Researcher: The target is the SMC-Scp complex subunit ScpB from Spirochaetia: MESDKSDLKGLVEALLFLSGEPLKLASIAKSVECEKHEARELLDELILDYQEKNGGFVLKEVAGAYLFVTNEKYSEILAKLFKEKKREQLSRSSLDTLAIIAYKQPITLSEIDEIRGVSSRAMVTSLISKKLVKPVGNKEVPGRPALYGTTKDFLLHFGLNKLSDLPTPVEVKELKFENLDDLIENGQE

The starting minibinder is: MSKLLLKIMAAYVYVREKASEGKGDSEEFAEALRELDFLYDEYVNRGSPEELARMLEEFVERFLQ

Here is the predicted structure of the unmutated complex.
Amino acid sequence: MESDKSDLKGLVEALLFLSGEPLKLASIAKSVECEKHEARELLDELILDYQEKNGGFVLKEVAGAYLFVTNEKYSEILAKLFKEKKREQLSRSSLDTLAIIAYKQPITLSEIDEIRGVSSRAMVTSLISKKLVKPVGNKEVPGRPALYGTTKDFLLHFGLNKLSDLPTPVEVKELKFENLDDLIENGQE
Amino acid sequence: MSKLLLKIMAAYVYVREKASEGKGDSEEFAEALRELDFLYDEYVNRGSPEELARMLEEFVERFLQ
Repeated sequence: MESDKSDLKGLVEALLFLSGEPLKLASIAKSVECEKHEARELLDELILDYQEKNGGFVLKEVAGAYLFVTNEKYSEILAKLFKEKKREQLSRSSLDTLAIIAYKQPITLSEIDEIRGVSSRAMVTSLISKKLVKPVGNKEVPGRPALYGTTKDFLLHFGLNKLSDLPTPVEVKELKFENLDDLIENGQE
Repeated sequence: MSKLLLKIMAAYVYVREKASEGKGDSEEFAEALRELDFLYDEYVNRGSPEELARMLEEFVERFLQ
């Protein structure tokens, strides 16, 4: 049971790099064969190490999962370098459908169709295949249609810790994407 | 990035909420959706974060106030 803390920390770091996808605390702890509280301590140290280094990558925790991401200070430059590559995206119809599910869940397909005014089955199927939406039960009415809701992968995709972090109407109306000075470092005056 | 996408997603919901309140007509609702579609297209095509933020702020003022 005695592990060199430095060796475990390095193993956790390597696991996160090799995985290339978000890993939950419990999964990390199991993989490196340590207790959850030990894994959390190592992860907290790694988060601080990468923050202090302020290099090309940082370690983020989102919805109880951990992943390396590029440092935000390079996002503009990296976007330029890879300008011809589009963001991974949903179709406009799928995003609209996902929004309805996120805010109105649990919800049936027919209820989604009523809100959208058009058939949404293809969009729901696509969202399920992308693991953003899942069945969460059945509505207790004749036919017992499936109810849909969002997944934990949805939370990770949008950088939310929990579903209640979705913007409220007030938060949307108070959008404060300000002038250039807030987005550009040259506003030092 | 995902923060901006999240607010675009929320805007789609709140356009429909406003339409269901009976304010504005079907033309205003359709225009709002077209503006959101354009904004989302710019997001997908890696439009300037500054411009996207400005576009979304203008959208909110025009359609969600």

Modeller: All structures and binding changes here are computed predictions for each variant, not measurements.

Researcher: If the binder carries Tyr12Ile and Leu33Lys, does its binding get stronger?

Modeller: Yes, it is predicted to. In the binder's first helix, Tyr12 rests only on the target's Leu95, whereas the branched Ile12 also reaches Asp96 and Ala99. Lys33, in the second helix, just grazes the target's Asp96, where leucine had no steady contact. A snugger fit at position 12 may explain the gain, though neither substitution is tested alone. This variant becomes the current lead.

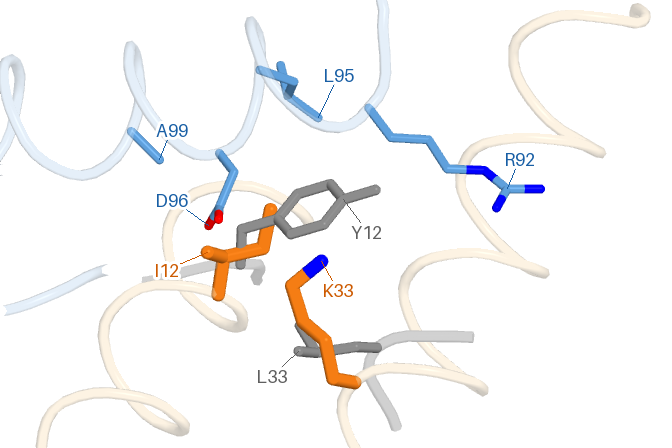
Tyr12Ile and Leu33Lys with target Arg92, Leu95, Asp96 and Ala99, showing old side chains in gray, new ones in orange and target residues in blue. Each close-up shows one of several predicted models, with close polar atoms joined by dashes; the description keeps to bonds found in a majority of the models.

Researcher: Which way does binding move with Lys3Arg, Ser20Glu and Val60Ser?

Modeller: Sharply downward, in the prediction. The binder's Lys3 forms a salt bridge with the target's Asp182, which Arg3 loses despite having the same charge. In the third helix, Ser60 gives up valine's packing against target Val172, Lys173 and Leu175. Glu20 merely brushes target Ile115. Either loss could contribute, and the current lead stays.

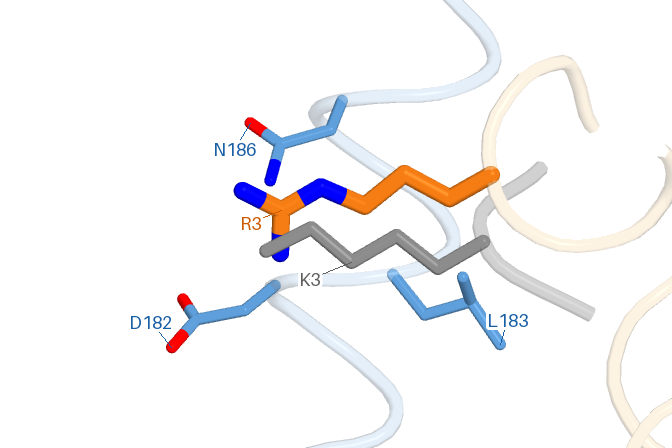
Lys3Arg with target Asp182, Leu183 and Asn186.

Researcher: How do Lys3Arg and Leu6Arg affect complex formation?

Modeller: It is predicted to be strongly disfavoured, and the pose shifts. The binder's Leu6 sits against the target's hydrophobic Phe158, Leu160 and Pro167. Arg6 hydrogen-bonds to the Phe158 backbone, but brings a charge into this oily patch, probably a poor trade. Arg3 again loses the salt bridge to target Asp182. Neither is kept.

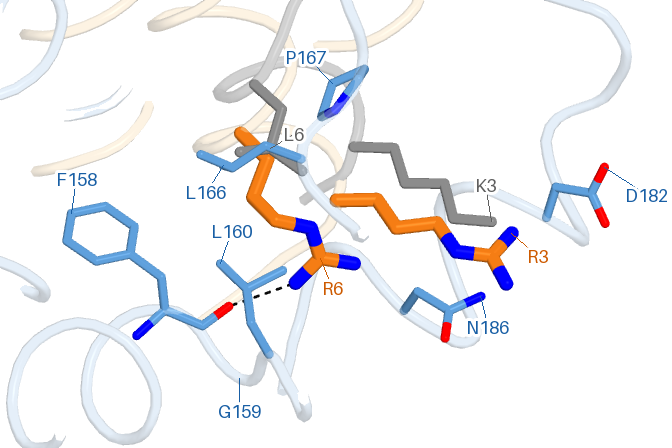
Leu6Arg and Lys3Arg with target Phe158, Leu160, Pro167 and Asp182.

Researcher: Do Tyr14Ala, Arg16Tyr and Glu17Asp raise, lower or preserve binding?

Modeller: They raise predicted binding. The binder's Arg16 pairs with the target's Asp96 but also lies near the like-charged Arg116. Tyr16 hydrogen-bonds to Asp96 and still lies against Ile100, Ile115 and Arg116, so it plausibly keeps the fit without the repulsion. Asp17 retains the salt bridge to target Lys104, while Ala14 gives up contact with target Pro169 and Lys173. The credit cannot be divided, and all three enter the current lead.

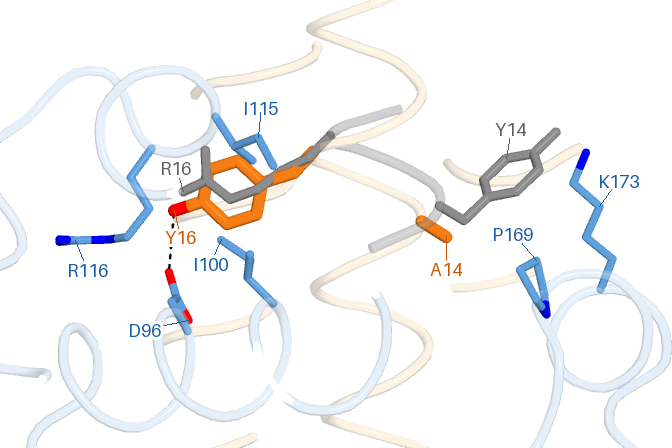
Arg16Tyr and Tyr14Ala with target Asp96, Ile100, Ile115, Arg116, Pro169 and Lys173.

Researcher: Are Lys7Leu and Pro49Ala tolerated without loss of affinity?

Modeller: Yes, with predicted affinity about unchanged. The binder's Leu7 adds the target's Pro167 and Leu183 to lysine's contact with Leu175, while position 49 stays at the fringe. The extra hydrophobic contact brings no net gain, so the current lead stands.

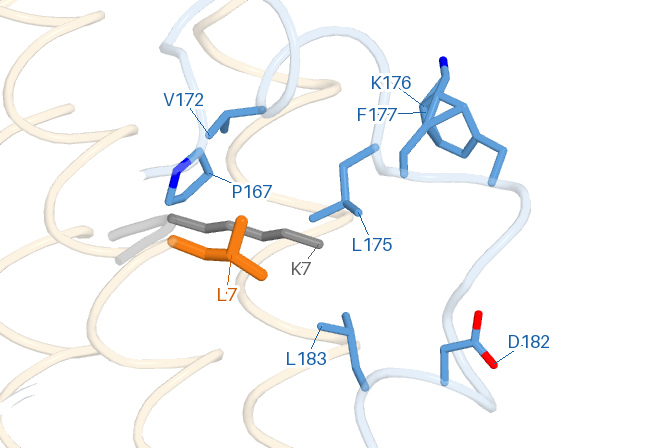
Lys7Leu with target Pro167, Leu175 and Leu183.

Researcher: Would Lys7Phe, Ala10His and Glu50Phe strengthen binding?

Modeller: No, modelled binding stays about the same. The binder's Phe7 spreads from the target's Leu175 onto Pro167, Val172 and Leu183. His10 keeps alanine's contacts with target Tyr103 and Val172 and adds Thr168 and Pro169. Position 50 hardly engages either way. There seems to be room for rings here but little reward, and none is kept.

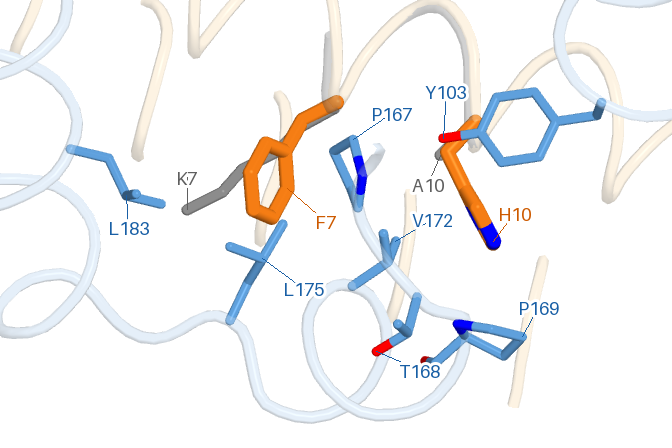
Lys7Phe and Ala10His with target Tyr103, Pro167, Pro169, Val172 and Leu175.

Researcher: What direction does binding take with Leu5His and Tyr40Arg?

Modeller: It is predicted to fall steeply, with no reliable placement of the binder. In the current lead, Leu5 touches the target's Leu95 and Phe158, while Tyr40 hydrogen-bonds to the target's Leu90 backbone and lies against Leu90, Arg92 and Leu95. Polar replacements probably suit this surface badly, and Arg40 could repel Arg92. Both are dropped.

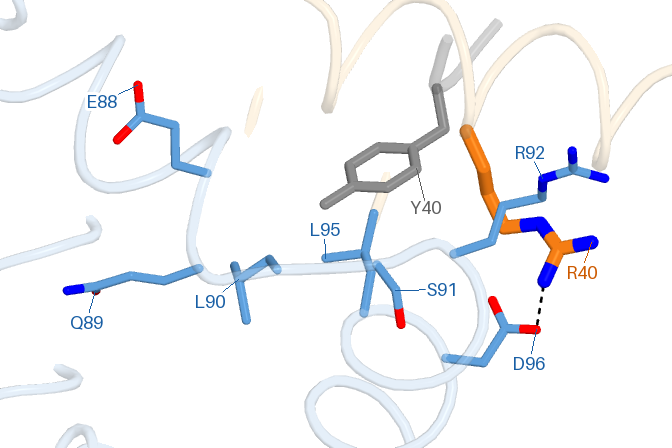
Tyr40Arg with target Leu90, Arg92 and Leu95.

Researcher: What do Met9Trp and Arg46Leu do to complex formation?

Modeller: The prediction strongly disfavours it. The binder's Met9 nestles among the target's Leu95, Leu98, Ala99, Phe154 and Phe158. Trp9 touches the same residues, but its neighbours Leu5 and Leu6 lose contact with target Leu95 and Phe158 respectively, suggesting that the rigid ring props the helix away. In the binder's loop, Leu46 loses arginine's hydrogen bond to the target's Lys85 backbone. The current lead stays.

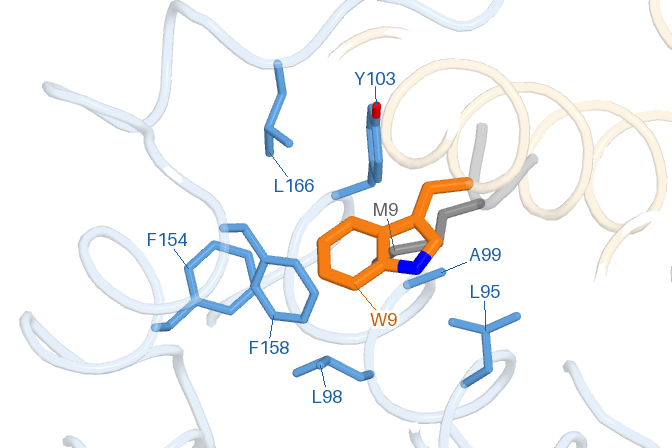
Met9Trp with target Leu95, Leu98, Ala99, Phe154 and Phe158.

Researcher: Is binding raised, lowered or preserved by Leu4Pro and Arg46Asn?

Modeller: It is predicted to be preserved. Binder position 4 has no steady contact before or after. Asn46 swaps the bond to the target's Lys85 backbone for hydrogen bonds to the Lys83 backbone and Arg87, and removes a like charge near Arg87. That looks like an even exchange, so neither is adopted.

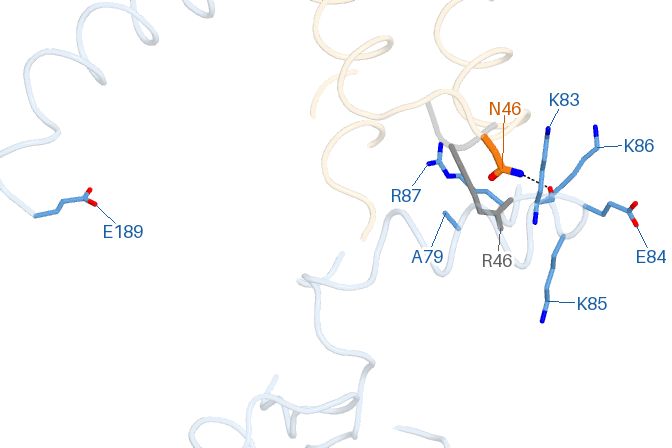
Arg46Asn with target Lys83, Lys85 and Arg87.

Researcher: Can the binder take Tyr43His and Arg46Ile without losing affinity?

Modeller: No, predicted affinity drops. The binder's Tyr43 lies against the target's Arg87 and makes a backbone hydrogen bond to it, while Arg46 bonds to the target's Lys85 backbone. Neither replacement holds a steady contact, so releasing this target loop is the likely cost. The current lead remains.

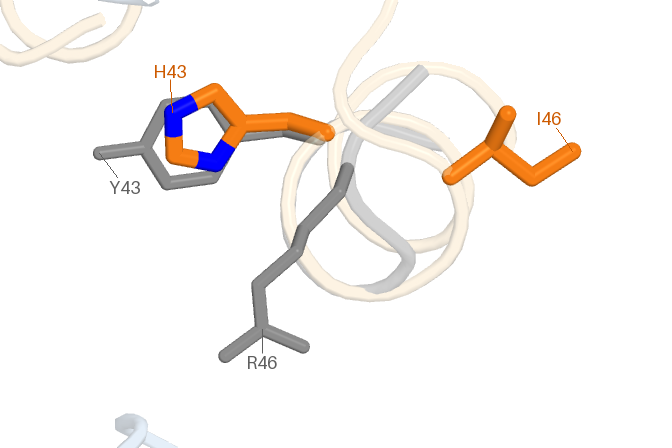
Arg46Ile and Tyr43His, with the old binder laid onto the new pose and no target residue close enough to draw.

Researcher: With Tyr43His, Pro49Gly and Glu57Leu, does binding get stronger?

Modeller: No, it is expected to weaken greatly, and the binder's position becomes uncertain. In the current lead, Tyr43 holds the target's Arg87, Glu57 touches target Phe177, and Pro49 skims target Leu183 and Ile184. Glycine might loosen the start of the third helix, but no trustworthy contacts are available to settle the cause. None is carried forward.

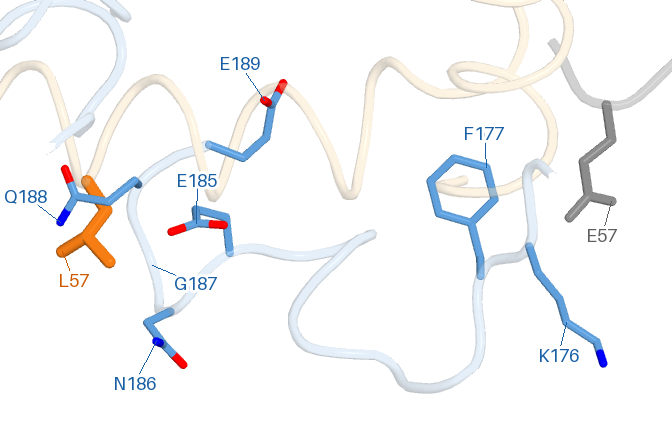
Glu57Leu, laid onto the earlier design's pose, with target Lys176 and Phe177.

Researcher: Which way do Leu36Trp and Ala53Leu shift binding?

Modeller: Far downward in the prediction, again without a dependable pose. The binder's small Ala53 fits against the target's Phe177 and Leu183, while Leu36 only brushes target Arg92. Larger side chains may crowd the interface or the binder's own core. Both are set aside.

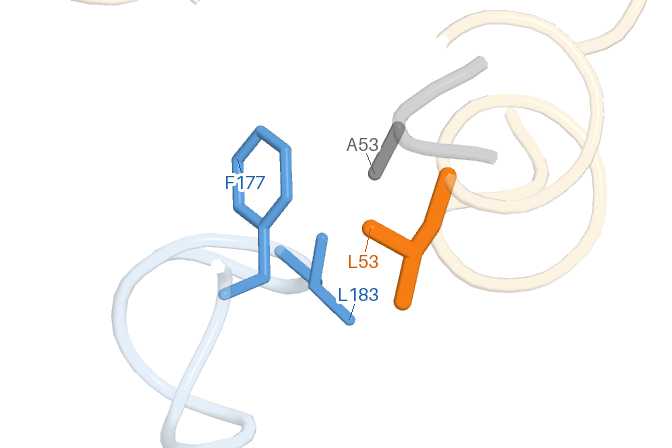
Ala53Leu, laid onto the earlier design's pose, with target Phe177 and Leu183.

Researcher: How does complex formation respond to Ala10Gly, Tyr16Phe and Leu64Lys?

Modeller: It is predicted to be disfavoured. The binder's Phe16 keeps tyrosine's packing but lacks the hydroxyl that bonds to the target's Asp96. Gly10 loses target Val172, scarcely reaches Tyr103 and may destabilise the helix. Lys64 leans more fully on target Lys173 than leucine did. The losses suggest a role for the hydroxyl, the methyl group or both, and the current lead stays.

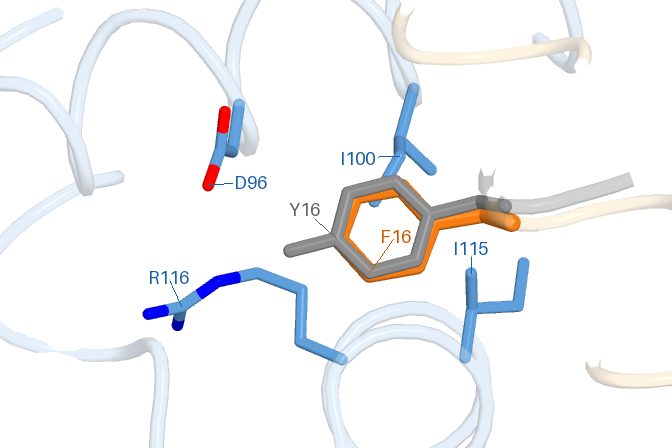
Tyr16Phe with target Asp96, Ile100, Ile115 and Arg116.

Researcher: Do Glu57Val and Val60Ser raise, lower or preserve binding?

Modeller: They raise it, according to the prediction. The binder's Glu57 touches only the target's Phe177, while Val57 also covers Leu175 and Lys176. Ser60 trades valine's packing for hydrogen bonds to the backbone of target Val172 and Lys173. Those bonds were absent in the earlier Val60Ser variant, so serine's value seems to depend on the accompanying substitutions. Both join the current lead.

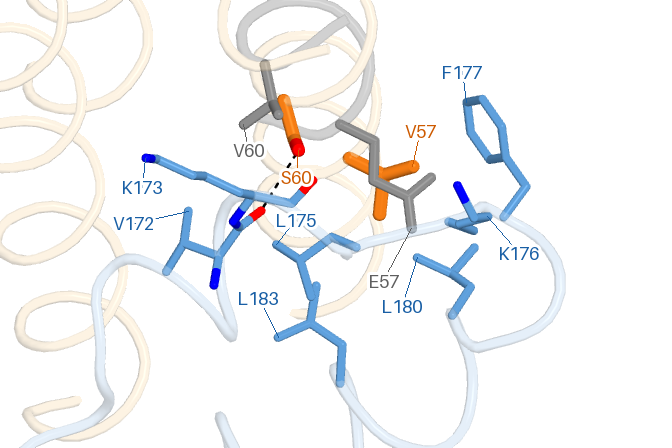
Val60Ser and Glu57Val with target Val172, Lys173, Leu175, Lys176 and Phe177.

Researcher: Are Lys3Arg, Leu6Arg and Ser20Glu tolerated without loss of affinity?

Modeller: No, much predicted affinity is lost. The binder's Lys3 now rests on the target's Asn186 and Gly187, and Arg3 loses that hold. Arg6 keeps leucine's neighbours and bonds to the backbone of target Phe158 and Gly159, yet again puts charge in a hydrophobic patch. Glu20 only grazes target Ile115. Every variant with Arg3 fares poorly, though it never appears alone. The current lead stands.

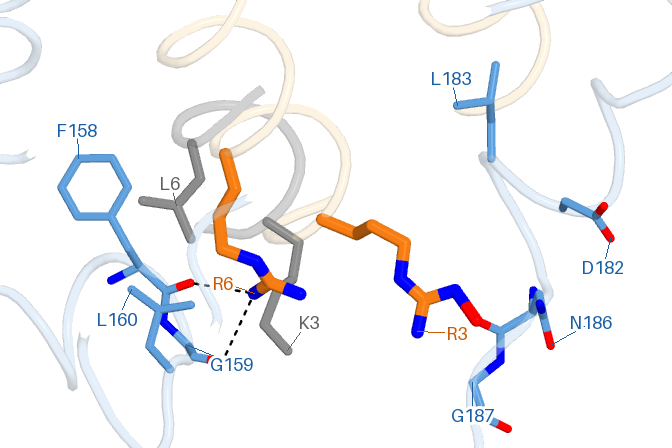
Leu6Arg and Lys3Arg with target Phe158, Gly159, Leu160, Asn186 and Gly187.

Researcher: Which design comes out best overall?

Modeller: The one carrying Tyr12Ile, Tyr14Ala, Arg16Tyr, Glu17Asp, Leu33Lys, Glu57Val and Val60Ser. It has a confidently modelled interface and is predicted to bind far better than the start.

Its sequence is: MSKLLLKIMAAIVAVYDKASEGKGDSEEFAEAKRELDFLYDEYVNRGSPEELARMLVEFSERFLQ

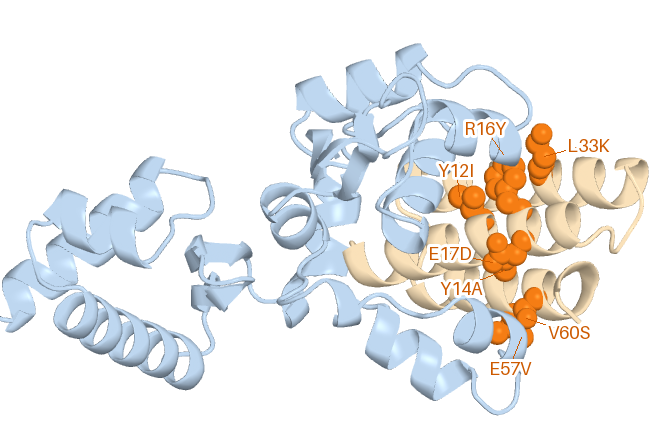
The final complex, with the target pale blue, the binder pale orange and side chains that differ from the start as orange spheres.

Researcher: What does this target want from a binder?

Modeller: The predictions favour nonpolar, moderately sized side chains at binder positions 5, 6, 9 and 12, covering the target surface around Leu95, Ala99 and Phe158. Beside them, they favour tyrosine at 16 for target Asp96 and an acidic residue at 17 for target Lys104. Binder Tyr40 and Tyr43 hold the target loop spanning Arg87 to Leu90, with a hydrogen-bonding side chain preferred at 46. In the third helix, a small residue at 53 and valine at 57 paired with serine at 60 suit the target's stretch from Val172 to Leu183.

Extra bulk at binder positions 7 and 10 brings no predicted gain. The predictions weigh against arginine at 3, 6 or 40, histidine at 5 or 43, glycine at 10, and bulkier residues at 9, 36 or 53, although each of these warnings comes from substitutions made in combination.